The surface this nanobody covers on YdiL, an uncharacterized protein from Escherichia coli, takes in helices, a short strand and nearby loops. It mixes aromatic and aliphatic side chains with charged groups and exposed backbone.

The target sequence: MNAYELQALRHIFAMTIDECATWIAQTGDSESWRQWENGKCAIPDRVVEQLLAMRQQRKKHLHAIIEKINNRIGNNTMRFFPDLTAFQRVYPDGNFIDWKIYQSVAAELYAHDLERLC

The starting nanobody (VHH): QLQLQESGPGLVKPSETLSLTCTVSGGSVKDTDYFWGWIRQPPGKGLEWIGHIVYMFYLNYNPSLENRVTISVDTSKNQFSLKLSSVTAADTAVYYCARYYGGSSNADGFDYRGQGTLVTVSS

Structure prediction before any mutation:
């Protein structure tokens, strides 16, 4: 994983650098994250492994939804959660990362005209 | 062998919240190959799809109910649940939990269904 791929995944999950430092790196050190995205420092293997796991989970769920979406006219909608609290009312064991993966999949389905959001 | 069992109060007062739980045995609510759903049948009427959920990655509701309905998952008990707020006599129905293999939102698109539980909305 290079600096561009790191930045691309952060954008795909709609996460700020501060959020990545907190929830992915688990250090709260946003400056180190900026240096990884600028190519000035090597990305730690544990951060790469976490991001690849998130990307794989996203890919699995996107494919499963696309294969199993009901194509019934007027009912291709998916719930979209404005905050983590709303997500946790549905998925009480869901964390910040789980929420961002869900939101990323929902956004992509909308962008491809496969789901409306509500 | 998969079994789905509804539980909850059979009588709910108007304006209150209808609350039901589906206990899954012989399978897992965490299995993302399946949609876990709620359907209902009002007296003398056909089946109506309420909504369905995939663990962590999908939730959809019937547009006619979406402002009053919440479906949620409790993985520790292998359960998923239904809450329908602000009920009226029109919400009197037999309620079923169901598993869907495909992404069908049709009320009869399930591959497994519970026995059903009658919920009466009455003062």
């Amino acid at each position: 994983m290079n600096a561009y791929e790191l930045q691309a995944l952060r954008h795909i999950f709609a996460m700020t650098i501060d959020e990545c430092a907190t929830w992915i790196a688990q250090t709260g050190d946003s400056e180190s994250w900026r240096q990884w995205e600028n190519g000035k420092c090597a990305i730690p293997d544990r951060v790469v492994e976490q991001l690849l796991a998130m990307r794989q989970q996203r890919k699995k769920h996107l494919h499963a939804i696309i294969e199993k979406i009901n194509n019934r006219i007027g009912n291709n909608t998916m719930r979209f959660f404005p905050d983590l609290t709303a997500f946790q009312r549905v998925y009480p064991d869901g964390n910040f990362i789980d929420w961002k993966i869900y939101q990323s999949v929902a956004a992509e389905l909308y962008a491809h005209d496969l789901e409306r959001l509500c | 062998q998969l079994q789905l069992q509804e539980s909850g109060p059979g009588l709910v007062k108007p304006s209150e919240t209808l609350s039901l739980t589906c206990t899954v045995s012989g399978g897992s609510v965490k299995d993302t190959d399946y949609f876990w759903g709620w359907i209902r049948q009002p007296p003398g009427k056909g089946l109506e799809w309420i909504g369905h959920i995939v663990y962590m990655f999908y939730l959809n509701y019937n547009p006619s109910l979406e402002n009053r309905v919440t479906i949620s998952v409790d993985t520790s008990k292998n359960q998923f649940s239904l809450k329908l707020s602000s009920v009226t006599a029109a919400d009197t129905a037999v309620y079923y939990c169901a598993r869907y293999y495909g992404g069908s939102s049709n009320a009869d698109g399930f591959d497994y269904r519970g026995q059903g539980t009658l919920v009466t909305v009455s003062s």

Residues are numbered sequentially along each chain, with no antibody numbering scheme. At the start, the binder's CDR2 loop reaches from the target's H61 and I65 across the T77–R79 strand to the region around Y91. CDR1 and CDR3 meet the target near K68 and R72.

All structures and outcomes here are computed rather than measured, with each edit's effect inferred from how a structure prediction model rates the interface. Each round edits the working design, meaning the best-ranked variant so far, and is compared with it.

Round 1: What happens with F35→D + L59→A?

Result: The pair is predicted to weaken binding. In CDR1, F35 rests against the target's K68, and aspartate replaces that contact with a salt bridge. In CDR2, L59 pairs its backbone with the target's R79 and nestles against R79, F81 and V90, whereas alanine only grazes the target's T77. The binder also shifts position. Losing the leucine's packing may outweigh the new charge pair, but the two edits cannot be separated here.

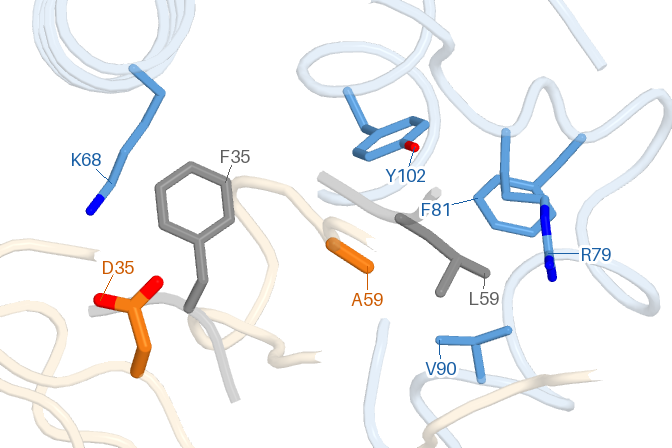
The binder's F35→D + L59→A, with old side chains in gray, new ones in orange, and target residues K68, R79, F81, V90 and Y102 in blue. These views use one predicted model apiece and draw its polar contacts as dashes; the text counts only contacts that most of the models share.

Round 2: How does M56→V fare in CDR2?

Result: Valine is predicted to impair binding. Methionine stretches across the target's F87, Y91, D93, G94 and D98, and valine keeps only Y91. Both are nonpolar, so the likely problem is valine's shorter reach.

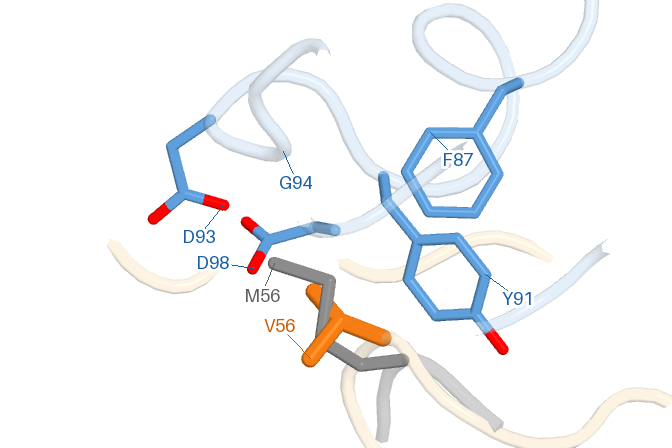
The binder's M56→V beside target residues F87, Y91, D93, G94 and D98.

Round 3: What about a charge at the same position, M56→K?

Result: This edit is predicted to weaken binding too. Lysine forms a salt bridge with the target's D98 but gives up methionine's other contacts, including the rings of F87 and Y91. The binder's N60 also loses its hold on the target's T77. A salt bridge seems a poor trade for nonpolar packing here.

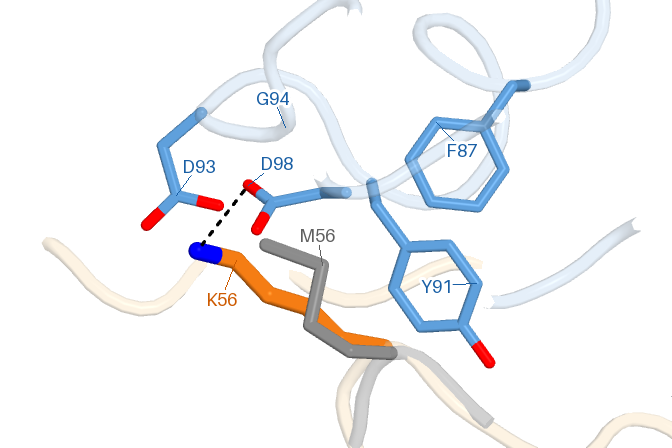
The binder's M56→K with target residues F87, Y91 and D98.

Round 4: What does Y55→M do, one position earlier in CDR2?

Result: It is predicted to impair binding severely. Tyrosine lies against the target's Y91 and D93 and hydrogen-bonds to D93. Methionine has neither the ring nor the hydroxyl, which may explain the drop, but the variant's placement is too uncertain to describe its contacts.

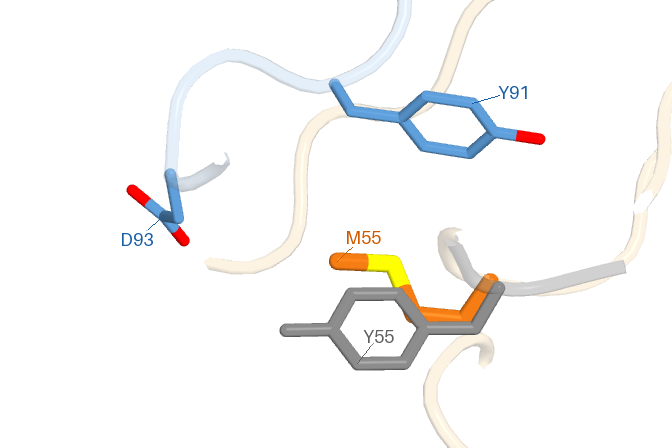
The binder's Y55→M with target residues Y91 and D93.

Round 5: How does M56→L + S105→G compare?

Result: Together these edits are predicted to strengthen binding, and both enter the working design. Leucine keeps the contacts with the target's F87, Y91 and D98 while letting go of D93 and G94. In CDR3, glycine gives up serine's hydrogen bond to the target's R72 and finds no consistent partner. Leucine may fit the aromatic patch with less flexibility than methionine, though neither edit can be credited alone.

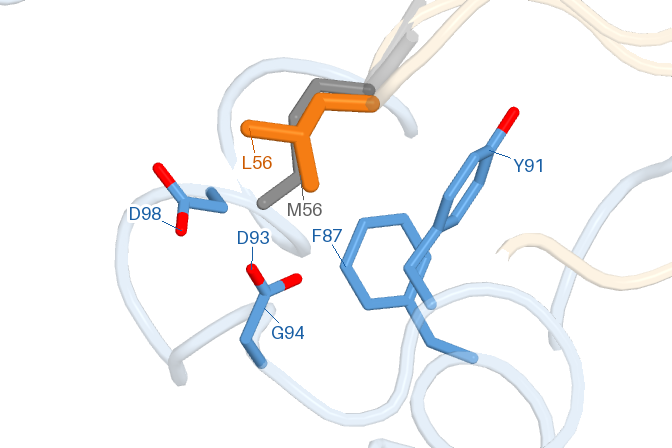
The binder's M56→L among target residues F87, Y91, D93, G94 and D98.

Round 6: What follows from Y58→S in CDR2?

Result: Binding is predicted to weaken sharply. Tyrosine sits against the target's I65 and M78 and hydrogen-bonds to the backbone of T77. Serine retains I65 and a backbone hydrogen bond to the target's Y91, but loses M78 and T77. Although both residues carry a hydroxyl, spanning this site probably takes the ring's length and bulk.

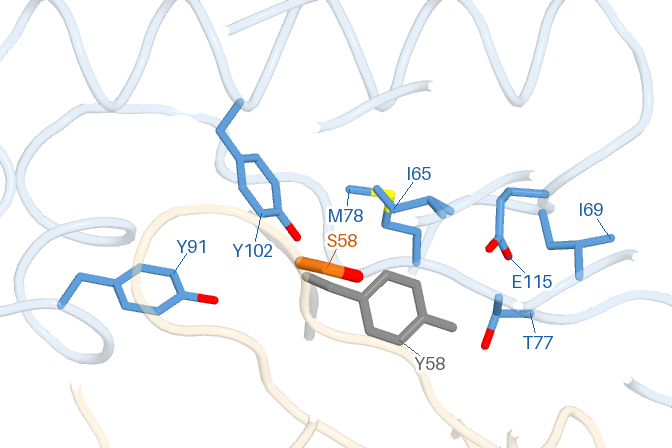
The binder's Y58→S near target residues I65, T77, M78 and Y91.

Round 7: And the neighboring edit, F57→I?

Result: Isoleucine is predicted to improve binding and joins the working design. Phenylalanine touches H61, A64 and I65 on a target helix, while isoleucine keeps H61 and I65. The smaller, branched side chain may sit more comfortably on the helix, but the contacts alone do not explain the gain.

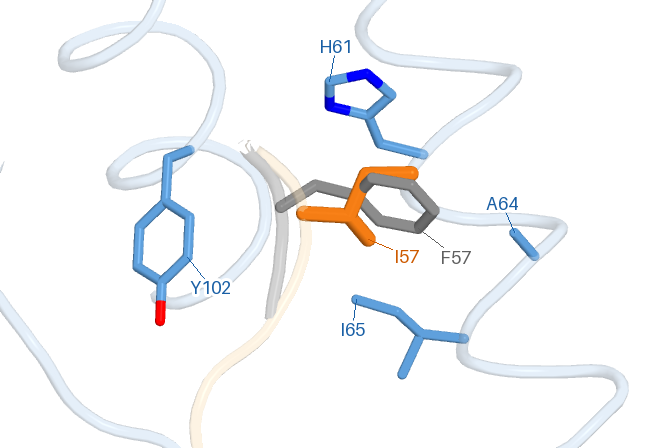
The binder's F57→I beside target residues H61, A64 and I65.

Round 8: What is the effect of N60→S, also in CDR2?

Result: Predicted binding is about the same, so the working design keeps N60. Either residue can hydrogen-bond to the backbone of the target's T77. Serine loses asparagine's packing against T77 and adds a hydrogen bond to the target's R72. These changes, along with gains and losses elsewhere, appear to balance.

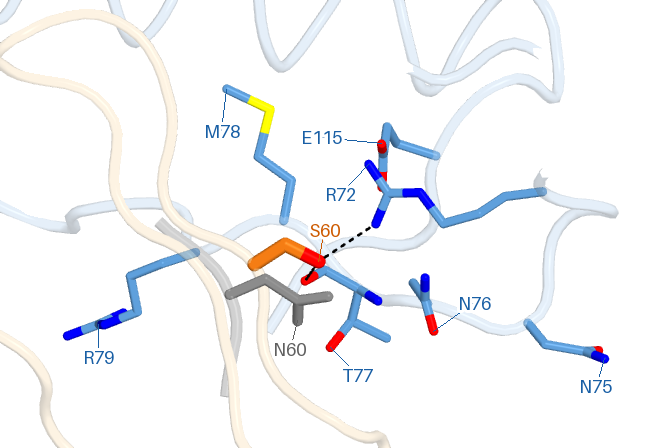
The binder's N60→S with target residues R72, N75, N76 and T77.

Round 9: How does the interface respond to L56→P?

Result: Proline is predicted to weaken binding greatly. Leucine covers the target's F87, Y91 and D98, but the proline variant cannot be placed reliably on the target. Proline has little reach, restricts the backbone and lacks an amide hydrogen, any of which could disturb this part of CDR2.

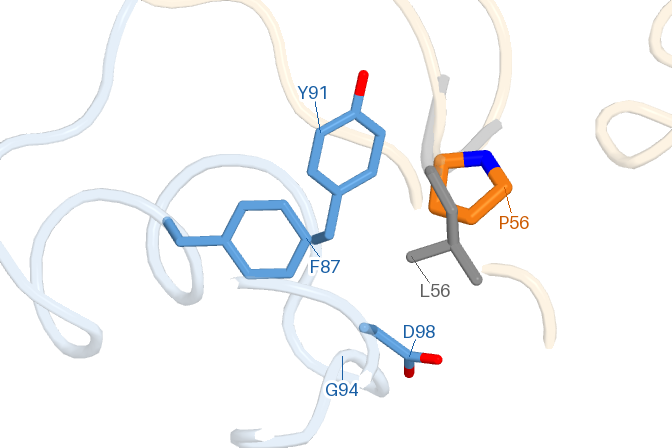
The binder's L56→P with target residues F87, Y91, G94 and D98.

Round 10: Over in CDR3, what does S104→Y bring?

Result: The edit leaves predicted binding essentially unchanged and is not carried forward. Serine only brushes the target's R72 and I73. Tyrosine leans on the target's N71 and R72, with hydrogen bonds to N71 and to the backbone of K68, N71 and R72. Such bonds may add little when they replace similar ones to water.

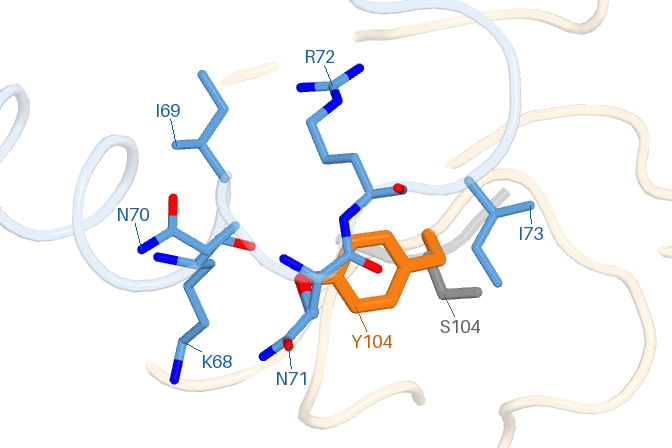
The binder's S104→Y alongside target residues K68 through I73.

Round 11: What happens when L56→P + N60→S are combined?

Result: The combination is predicted to impair binding heavily. Proline touches only the target's Y91, losing leucine's contacts with F87 and D98, and the binder's Y55 comes away from the target's D93. Serine preserves the hydrogen bond to the target's T77 backbone. Given how each edit fares alone, proline is the likely cause.

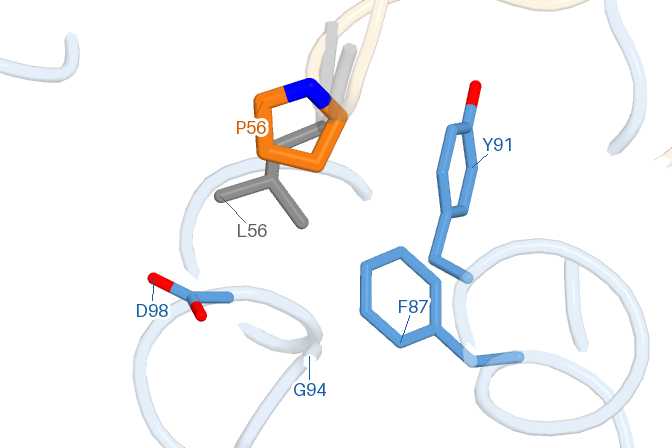
The L56→P edit of this binder pair, with target residues F87, Y91, G94 and D98.

Round 12: How does an aromatic side chain do, with L56→Y?

Result: Tyrosine is predicted to weaken binding by a wide margin. It contacts the target's Y91, G94 and D98 and hydrogen-bonds to the backbone of D93 and G94, but loses F87. The binder's Y55 also parts from the target's D93, and the binder's E66 loses a salt bridge to the target's R79. The larger ring may be accommodated only at the expense of other contacts.

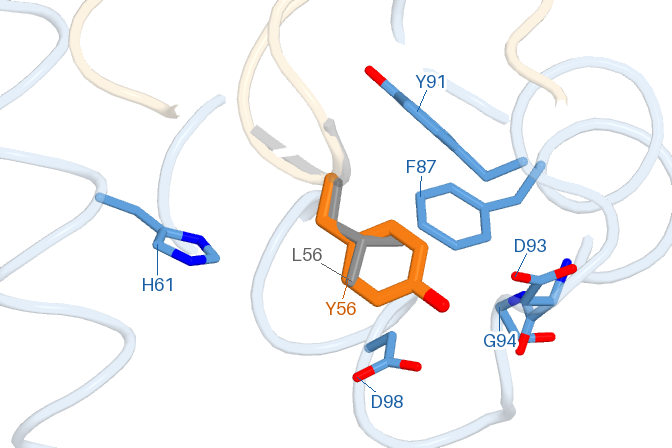
The binder's L56→Y among target residues F87, Y91, D93, G94 and D98.

Round 13: What comes of F35→D + L59→I?

Result: These edits are predicted to impair binding severely. Aspartate loses phenylalanine's contact with the target's K68 and makes no lasting replacement. Isoleucine gives up leucine's backbone pairing with the target's R79 and its snug fit against R79, F81 and V90, merely skimming T77, V90 and Y91. The binder shifts, as in round 1. Branching next to the backbone may suit position 59 poorly, but both rounds include F35→D, so the cause stays uncertain.

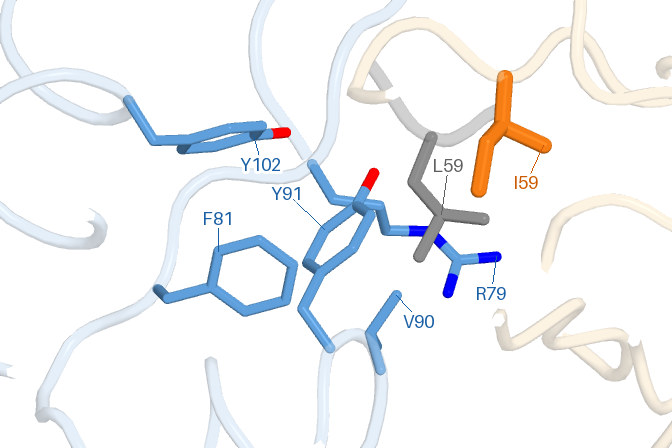
The binder's L59→I near target residues R79, F81, V90 and Y91.

Round 14: What does N106→M do in CDR3?

Result: Binding is predicted to hold steady, and N106 stays. Asparagine makes only glancing contact with the target's I73, and methionine has no stable contact. This position seems to contribute little with either side chain.

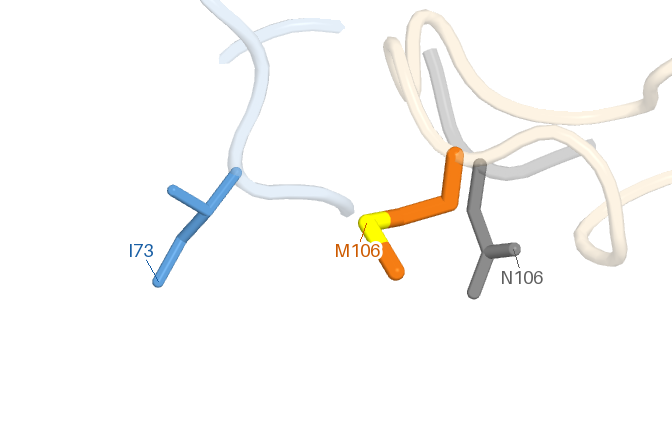
The binder's N106→M with target residue I73.

Round 15: How does F35→Y + Y55→K turn out?

Result: Binding is predicted to weaken drastically. Before the edits, F35 meets the target's K68, and Y55 meets its Y91 and D93. Afterward, the modelled complex is too uncertain to interpret. Round 4 makes the loss of Y55 a plausible cause, although F35→Y is not tested alone.

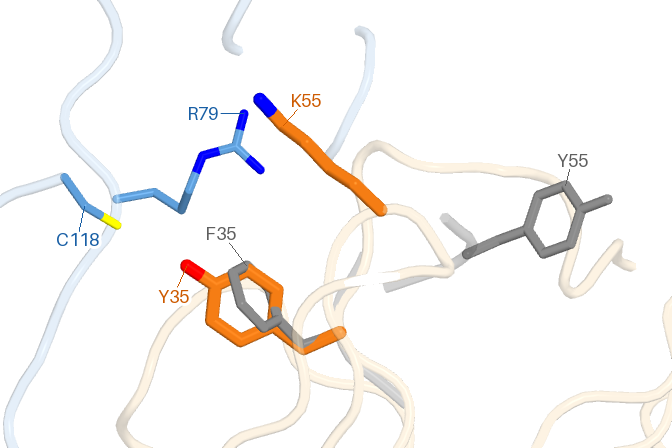
The binder's F35→Y + Y55→K with target residues R79 and C118, the old binder laid onto the new pose.

Round 16: Back in CDR3, what about S104→L?

Result: Leucine is predicted to strengthen binding and is carried into the working design. Where serine hardly reaches the target's R72 and I73, leucine settles against I73. The binder's framework residue W49 also gains contact with the target's I73 and G74, and the binder's N60 adds a hydrogen bond to the target's N75 backbone. Compared with round 10, this suggests that covering the nonpolar I73 is worth more than tyrosine's polar contacts nearby.

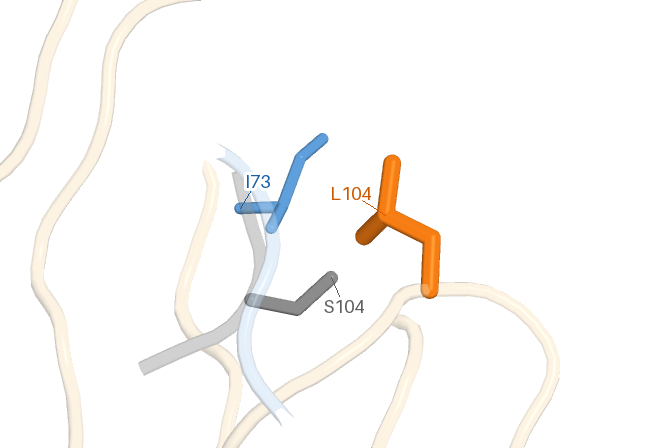
The binder's S104→L with target residue I73, the old binder laid onto the new pose.

The best design of the series carries M56→L + F57→I + S104→L + S105→G. Together these edits are predicted to improve binding greatly over the start, and the interface is modelled with confidence.

Its sequence: QLQLQESGPGLVKPSETLSLTCTVSGGSVKDTDYFWGWIRQPPGKGLEWIGHIVYLIYLNYNPSLENRVTISVDTSKNQFSLKLSSVTAADTAVYYCARYYGGLGNADGFDYRGQGTLVTVSS

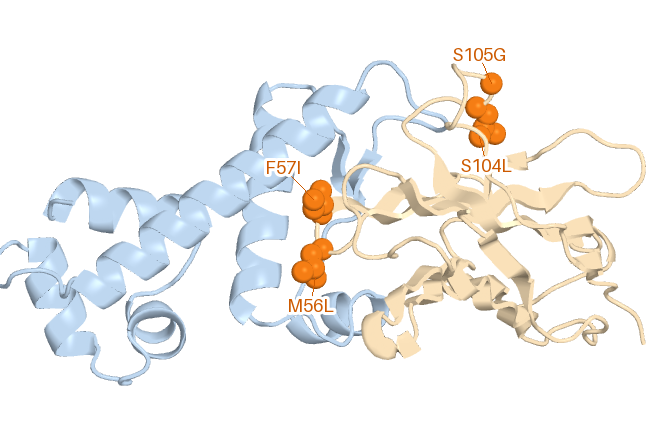
The whole final complex, with the target in pale blue, the binder in pale orange and the side chains that differ from the start as orange spheres.

So what does YdiL want from a binder? The predictions favor an interface carried by CDR2. They favor tyrosine at binder position 55, against the target's Y91 and D93, and another at 58, spanning the target's I65 and M78. Position 56 suits a medium-sized nonpolar residue such as leucine that reaches the target's F87 as well as Y91, and position 57 does better with isoleucine than phenylalanine. The best design also keeps L59 paired with the target's R79 and F35 against its K68, although neither position is edited alone.

In CDR3, the predictions favor leucine at 104 to cover the target's I73. They are indifferent between asparagine and methionine at 106, as they are between asparagine and serine back at 60. They argue against valine, lysine, proline or tyrosine at 56, against giving up the rings at 55 and 58, and against assuming that an extra hydrogen bond or salt bridge will repay lost nonpolar packing.